# Fitting a nanobody to a helical bundle

A helical surface poses a mixed chemical problem. Its nonpolar side chains are best covered, but its polar groups give up water when buried and need new partners. A binder has to settle both accounts in very little space.

The target here is a four helix bundle protein from the Patescibacteria group, possibly one domain of a larger protein.

Target sequence: MNNSKITLFTDLIVWRRAASSITSNIAEGFGRQTYKEKVQFYYLASGSLTELKNQLFIARDVGYLQPQSYNELNDQLETTHKLLNAFITKTKSFITNSKIKTNSKI

Starting nanobody: QVQLQESGGGLVQAGGSLRLSCAASGNTSSIFLIGWYRQAPGKEREFVAGIILGRLTYADSVKGRFTISRDNAKNTVYLQMNSLKPEDTAVYYCAAQNSSTGDDYWGQGTQVTVSS

Backbone model:
Amino acid sequence: MNNSKITLFTDLIVWRRAASSITSNIAEGFGRQTYKEKVQFYYLASGSLTELKNQLFIARDVGYLQPQSYNELNDQLETTHKLLNAFITKTKSFITNSKIKTNSKI
Amino acid sequence: QVQLQESGGGLVQAGGSLRLSCAASGNTSSIFLIGWYRQAPGKEREFVAGIILGRLTYADSVKGRFTISRDNAKNTVYLQMNSLKPEDTAVYYCAAQNSSTGDDYWGQGTQVTVSS
């Protein structure tokens, strides 16, 4: 996190509403007690990422974004989406492996 | 492993201010989420503020009153709480999520009590 230049949404001020939805759903999921509840919120965040990516495609296609600006924003979104998907997969594995792992999580 | 230690809680009058600190130690290089949750007696734990994917994120109930910040040199996250209300009375927990392992980390909590 500290020196990662590829996980930041904060510079996408034009997309502030969508970025806020993504991080708010991650925060809500993290605070839930069960892994099943957590995953539901993380899927909501993933859906908001998909919608934002679609809106970037449209903005480029209608001429609101130059191709270079689109590529930079899309690369950031793809990197973030990969991280979120890996996180979802890991969280789902705790559901599957709950009988093997101790219940040391909150 | 990551260890989280909260400090800065206490008793304060309504309208007052407190600053909470969360010192992180251990392997902190891949922290994905770090922030604050709170739990009042008889209530569910709720999100307060966090740095999530590099974005400062706040619960609606604290926007404009609380500010989260980070000192990377000290591996410490701060919660500046202004204009405190009795409804802010809770145990405040520092929390972190490691992106590489998926492990959740929680501090032991610090009590904040806001008197009317």

Numbering runs sequentially along each chain, rather than by an antibody scheme. Every structure and outcome is inferred from computer modelling, not measured. In each round, a script changes the current lead, the best nanobody so far.

## Around target Phe30 and the edge of CDR2

Q: In the starting binder, Ser30 has no steady partner and Ala95 rests on target Phe30. What is the verdict on p.Ser30Met with p.Ala95Glu: tighter, looser or the same?

A: Much looser, by prediction, and both are dropped. No reliable pose emerges. Burying a carboxylate against an aromatic ring could be costly, but the changes are not tested separately.

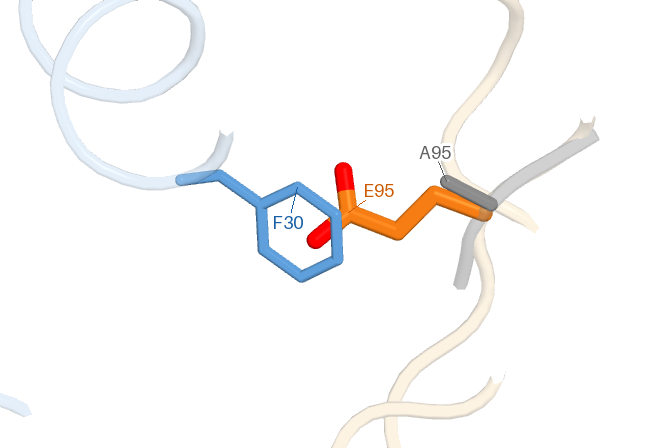
Binder p.Ala95Glu, laid onto the earlier pose near Phe30, with the old side chain gray, the new one orange and target residues blue. Here and below, any dashes link polar atoms that lie close in one sampled model; the description keeps to bonds found in a majority of the models.

Q: Binder Leu33 touches target Phe30, while Leu53 touches target Ile26 and Thr80. Do p.Leu33Val and p.Leu53Ile together compromise recognition?

A: Yes, predicted recognition is compromised. The pose shifts, Val33 has no steady contact and Ile53 keeps only Ile26. Binder Ile34 picks up target Phe30, while binder Phe32 leaves target Phe87. Valine may be too short, though either change could contribute.

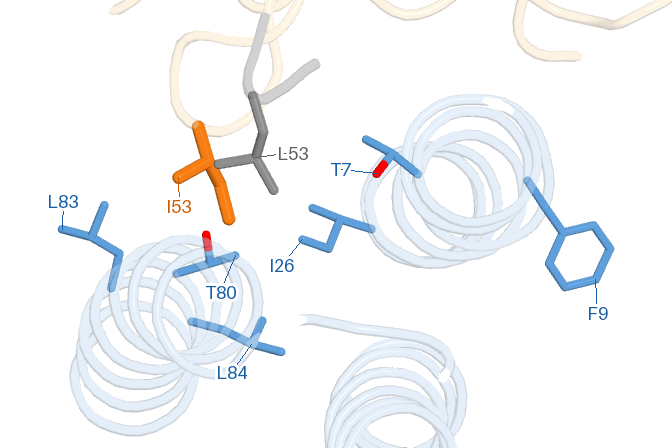
Binder p.Leu53Ile near target Phe9, Ile26, Thr80 and Leu83.

Q: Binder Gly54, in CDR2, makes no lasting contact. How does p.Gly54Ser alter recognition?

A: Predicted recognition is essentially unchanged, so glycine stays. Serine finds no partner either, leaving its hydroxyl with no apparent job.

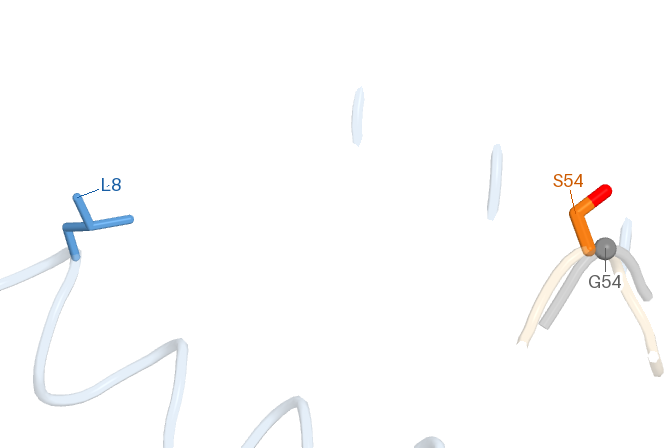
Binder p.Gly54Ser near target Leu8.

Q: Binder Leu53 still lies against target Ile26 and Thr80. Does p.Leu53Ile alone damage binding?

A: It doesn't; predicted binding is stable, and leucine is retained. Ile53 touches only Thr80, apparently at little cost. That points to Val33, or the combination, as the earlier problem.

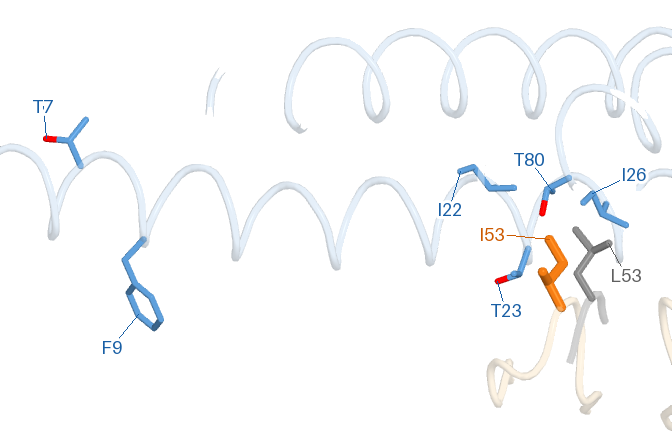
Binder p.Leu53Ile near target Phe9, Ile22, Ile26 and Thr80.

## CDR3 and the target's Thr23 helix

Q: Binder Gly102, in CDR3, only grazes target Lys90 and Phe94. Is binding tighter, looser or the same with p.Gly102Leu?

A: Tighter, as modelled, and this becomes the current lead. Leu102 lies against target Ala86, Phe87 and Lys90, and its backbone hydrogen-bonds to Lys90. It probably covers nonpolar surface that glycine leaves bare. Elsewhere, binder Arg55 gains a hydrogen bond to target Ser20, and binder Thr57 reaches target Ser24.

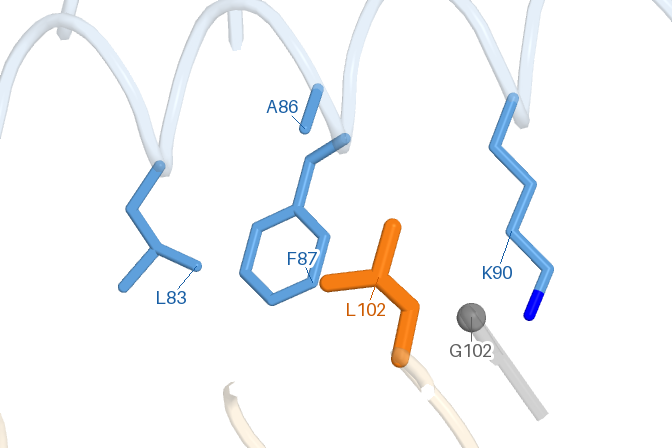
Binder p.Gly102Leu beside target Leu83, Ala86, Phe87 and Lys90.

Q: Binder Ile52 meets target Thr23, Ile26 and Ala27; binder Thr57 hydrogen-bonds to Thr23 and touches target Ser24. Do p.Ile52Tyr and p.Thr57Leu compromise recognition?

A: Yes, severely, in the prediction, and no dependable pose forms. Tyrosine may crowd the helix, and leucine cannot supply threonine's side-chain hydrogen bond. Their effects cannot be separated here.

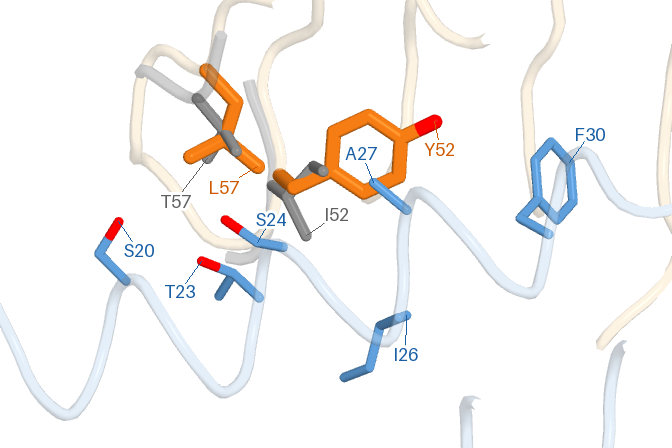
Binder p.Ile52Tyr and p.Thr57Leu along target Thr23, Ser24, Ile26 and Ala27.

Q: Binder Ala95 sets its methyl group against target Phe30. How does p.Ala95Leu alter recognition?

A: Predicted recognition worsens sharply. Leu95 still touches Phe30, and binder Ile34 joins it, but binder Leu33 and Asp104 lose that ring and binder Phe32 loses target Phe87. Both larger residues tried at position 95 appear in much poorer designs, suggesting a shortage of room.

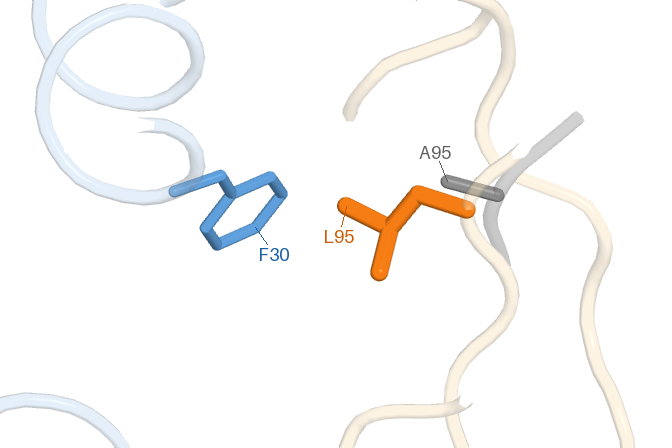
Binder p.Ala95Leu against target Phe30.

Q: Binder Thr57 contacts target Thr23 and Ser24, with a hydrogen bond to the former. Does p.Thr57Gly damage binding?

A: It does; predicted binding suffers. Glycine holds no steady contact, and binder Arg55 loses target Ala19 and its hydrogen bond to target Ser20. Threonine probably both grips the helix and steadies its neighbour.

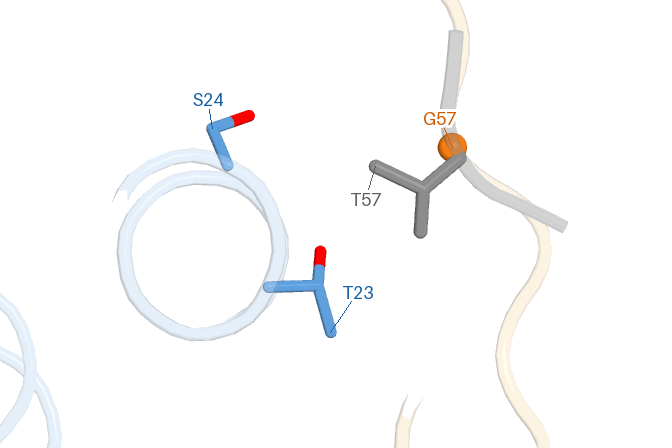
Binder p.Thr57Gly beside target Thr23 and Ser24.

Q: Binder Ile52 spans target Thr23, Ile26 and Ala27, while binder Thr101 just brushes target Lys90. What is the verdict on p.Ile52Leu with p.Thr101Glu?

A: Far looser, by prediction. Leu52 no longer reaches Ala27, and Glu101 forms a backbone hydrogen bond to Lys90 but no salt bridge. Isoleucine's branching may fit the helix better, although the glutamate could also be responsible.

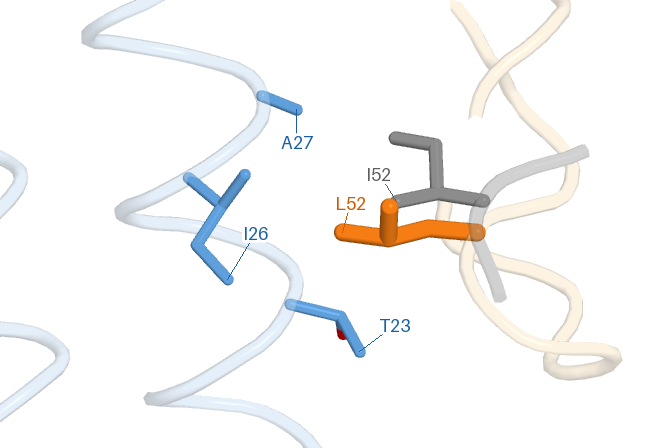
Binder p.Ile52Leu against target Thr23, Ile26 and Ala27.

## Nonpolar contacts in CDR1 and CDR2

Q: Binder Leu33 leans on target Phe30. Does p.Leu33Phe compromise recognition?

A: Yes, modelled recognition declines. Phe33 keeps Phe30 and adds target Ala27, so the contacts alone don't explain the loss. A rigid ring may fit less comfortably than leucine.

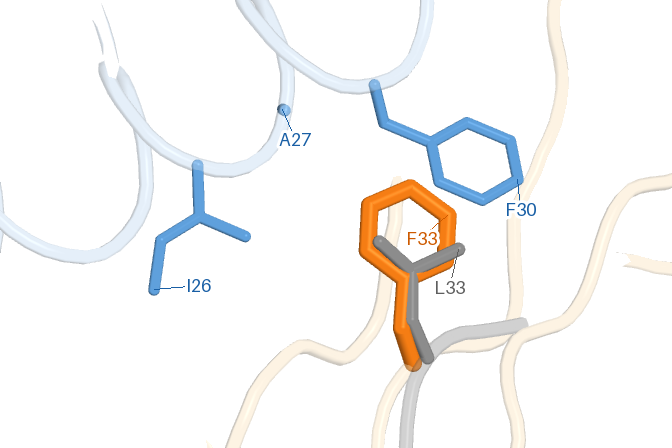
Binder p.Leu33Phe near target Ile26, Ala27 and Phe30.

Q: In the current lead, binder Leu53 rests on target Thr80. How does p.Leu53Phe alter recognition?

A: Predicted recognition is about the same, and leucine stays. Phe53 reaches target Ile26 and Leu83 as well as Thr80, without clear benefit. This position seems to accept varied nonpolar shapes.

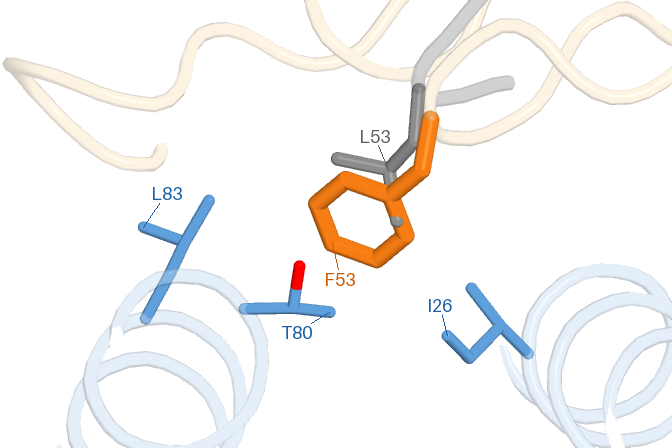
Binder p.Leu53Phe among target Ile26, Thr80 and Leu83.

Q: Binder Leu33 remains against target Phe30. Does p.Leu33Glu damage binding?

A: It does; predicted binding suffers badly. Glu33 loses Phe30 and merely skims target Leu83. A carboxylate probably finds nothing here to replace its water. Given the valine and phenylalanine designs, both shape and nonpolar character seem to matter.

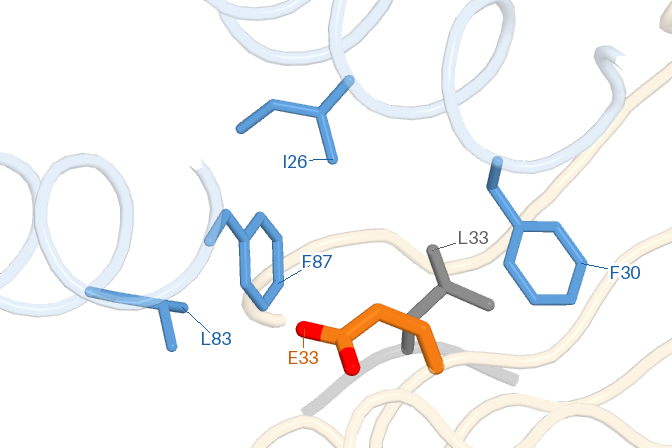
Binder p.Leu33Glu near target Ile26, Phe30, Leu83 and Phe87.

## Around target Phe87 and the binder's loops

Q: Binder Gln97 touches target Phe30 and Phe87, and binder Ser99 touches target Leu83. Is binding tighter, looser or the same with p.Gln97Ala and p.Ser99Arg?

A: Tighter, by prediction, and both enter the current lead. Ala97 keeps Phe30 and Arg99 keeps Leu83, while binder Tyr37 and Arg55 gain contact with target Ala27 and Ser20, respectively. Removing a polar amide from between aromatic rings may help, as may arginine's long hydrocarbon stem. Neither can be credited alone.

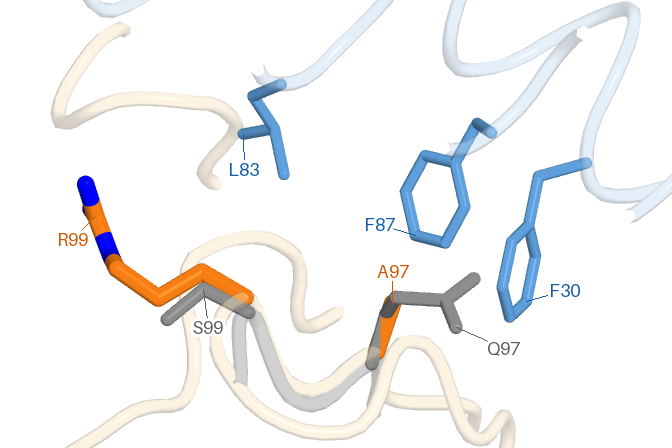
Binder p.Gln97Ala and p.Ser99Arg beside target Phe30, Leu83 and Phe87.

Q: Binder Asp104 touches target Phe30, though its starting salt bridge to target Lys38 is no longer seen. Does p.Asp104Tyr compromise recognition?

A: No, predicted recognition improves, and the change is carried forward. Tyr104 nestles among target Phe30, Tyr35, Lys38, Phe87, Thr91 and Phe94, and hydrogen-bonds to target Tyr42 and Thr91. Its ring likely fills an aromatic pocket while its hydroxyl finds polar partners.

Binder Ala97 also reaches Phe87, and binder Glu44 no longer sits near the like-charged target Glu37. The gain comes despite lost hydrogen bonds from binder Arg45 to the backbone of target Gly31, and from the binder's Leu102 backbone to target Lys90.

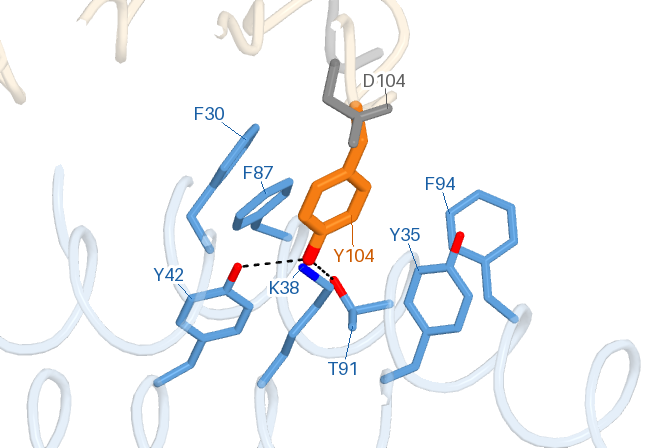
Binder p.Asp104Tyr among target Phe30, Tyr35, Lys38, Tyr42, Phe87, Thr91 and Phe94.

Q: Binder Phe32, in CDR1, covers target Leu83 and Phe87. How does p.Phe32His alter recognition?

A: Predicted recognition worsens greatly. His32 makes no lasting contact, and binder Tyr104 loses target Tyr35. Histidine's smaller, more polar ring is probably a poor match for this greasy patch.

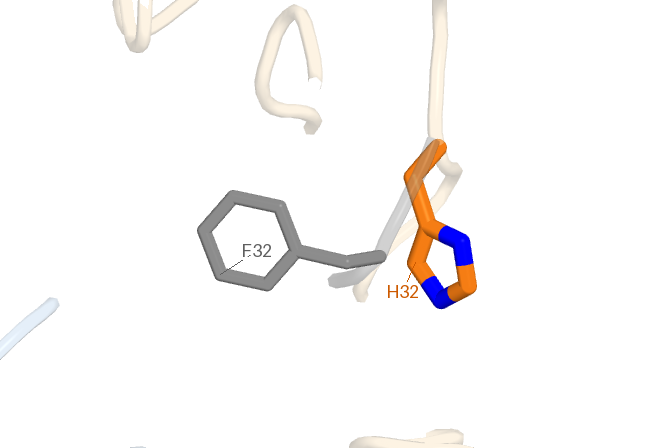
Binder p.Phe32His, with the old binder laid onto the new pose and no target residue near enough to draw.

Q: Binder Asp103 forms a salt bridge with target Lys90. Does p.Asp103Gly damage binding?

A: It doesn't; predicted binding is stable, though the current lead keeps aspartate. The bridge disappears, as does binder Thr101's backbone hydrogen bond to Lys90, and binder Arg45 nears the like-charged target Lys38. The bridge may be worth little because water competes for both charges.

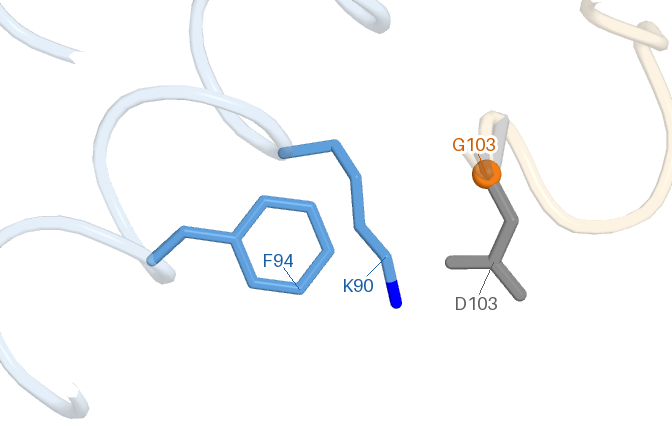
Binder p.Asp103Gly near target Lys90 and Phe94.

Q: Binder Gly54 now grazes target Thr10. What is the verdict on p.Gly54Ser in this setting?

A: About the same, by prediction, so glycine stays. Serine again finds no steady partner, suggesting that this position lies at the margin of the interface.

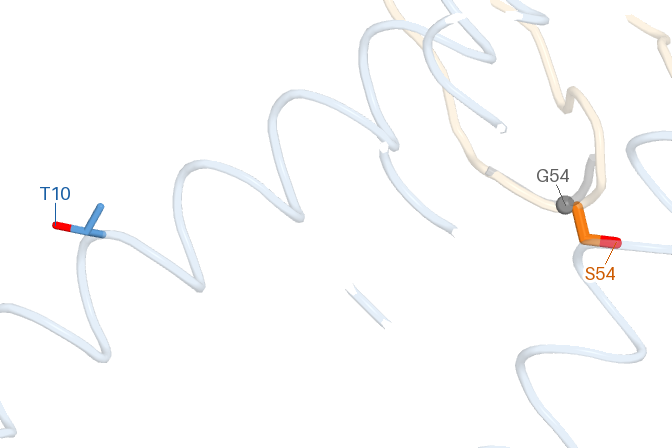
Binder p.Gly54Ser near target Thr10.

Q: Binder Ala97 touches target Phe30 and Phe87. Does p.Ala97Tyr compromise recognition?

A: Yes, predicted recognition is compromised, so alanine stays. Tyr97 touches the same rings, but other contacts rearrange. Binder Phe32 gains target Ile26 and Leu84, and binder Leu53 gains target Leu83. Meanwhile, binder Arg55, Thr101 and Leu102 lose their contacts with target Ser20, Lys90 and Ala86, respectively. The extra bulk may push the loops out of place.

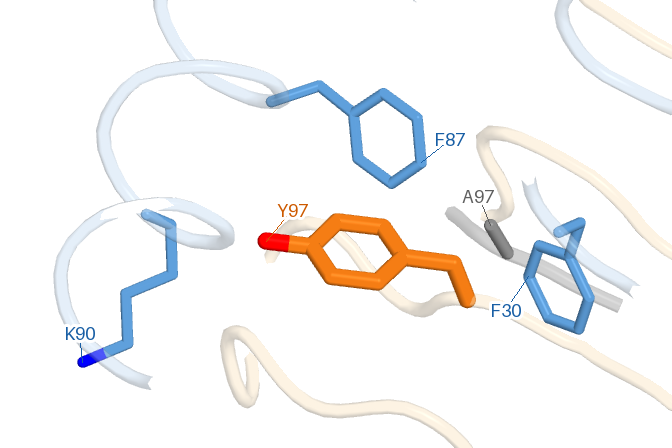
Binder p.Ala97Tyr beside target Phe30, Phe87 and Lys90.

## What the target wants across the interface

The best design carries p.Gln97Ala, p.Ser99Arg, p.Gly102Leu and p.Asp104Tyr, all in CDR3. Its interface is modelled with confidence, and its predicted binding is far better than the starting nanobody's.

Final nanobody: QVQLQESGGGLVQAGGSLRLSCAASGNTSSIFLIGWYRQAPGKEREFVAGIILGRLTYADSVKGRFTISRDNAKNTVYLQMNSLKPEDTAVYYCAAANRSTLDYYWGQGTQVTVSS

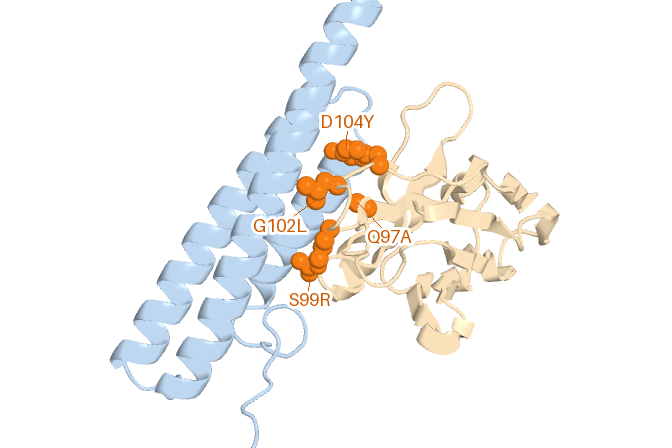
The final complex, with the target pale blue, the binder pale orange and side chains that differ from the start as orange spheres.

The predictions favor close nonpolar coverage of target Phe30 and Phe87. On the binder, that means phenylalanine at 32, leucine at 33 and 102, and small alanines at 95 and 97, with Ala97's benefit seen only alongside Arg99. Tyrosine at 104 supplies both a ring and hydrogen bonds. The binder's framework residues Tyr37, Phe47 and Trp106, never varied, also cover the stretch from target Ala27 to Gly31.

Near target Thr23, the predictions favor keeping the binder's hydrogen-bonding Thr57 and, less certainly, Ile52. Binder position 53 accepts leucine, isoleucine or phenylalanine, position 54 accepts serine, and the salt bridge at 103 appears dispensable.

They weigh against bulk at binder positions 95 and 97, a more polar ring at 32, and charge or a large ring at 33. Extra contacts appear to pay only when the side chain fits the space available.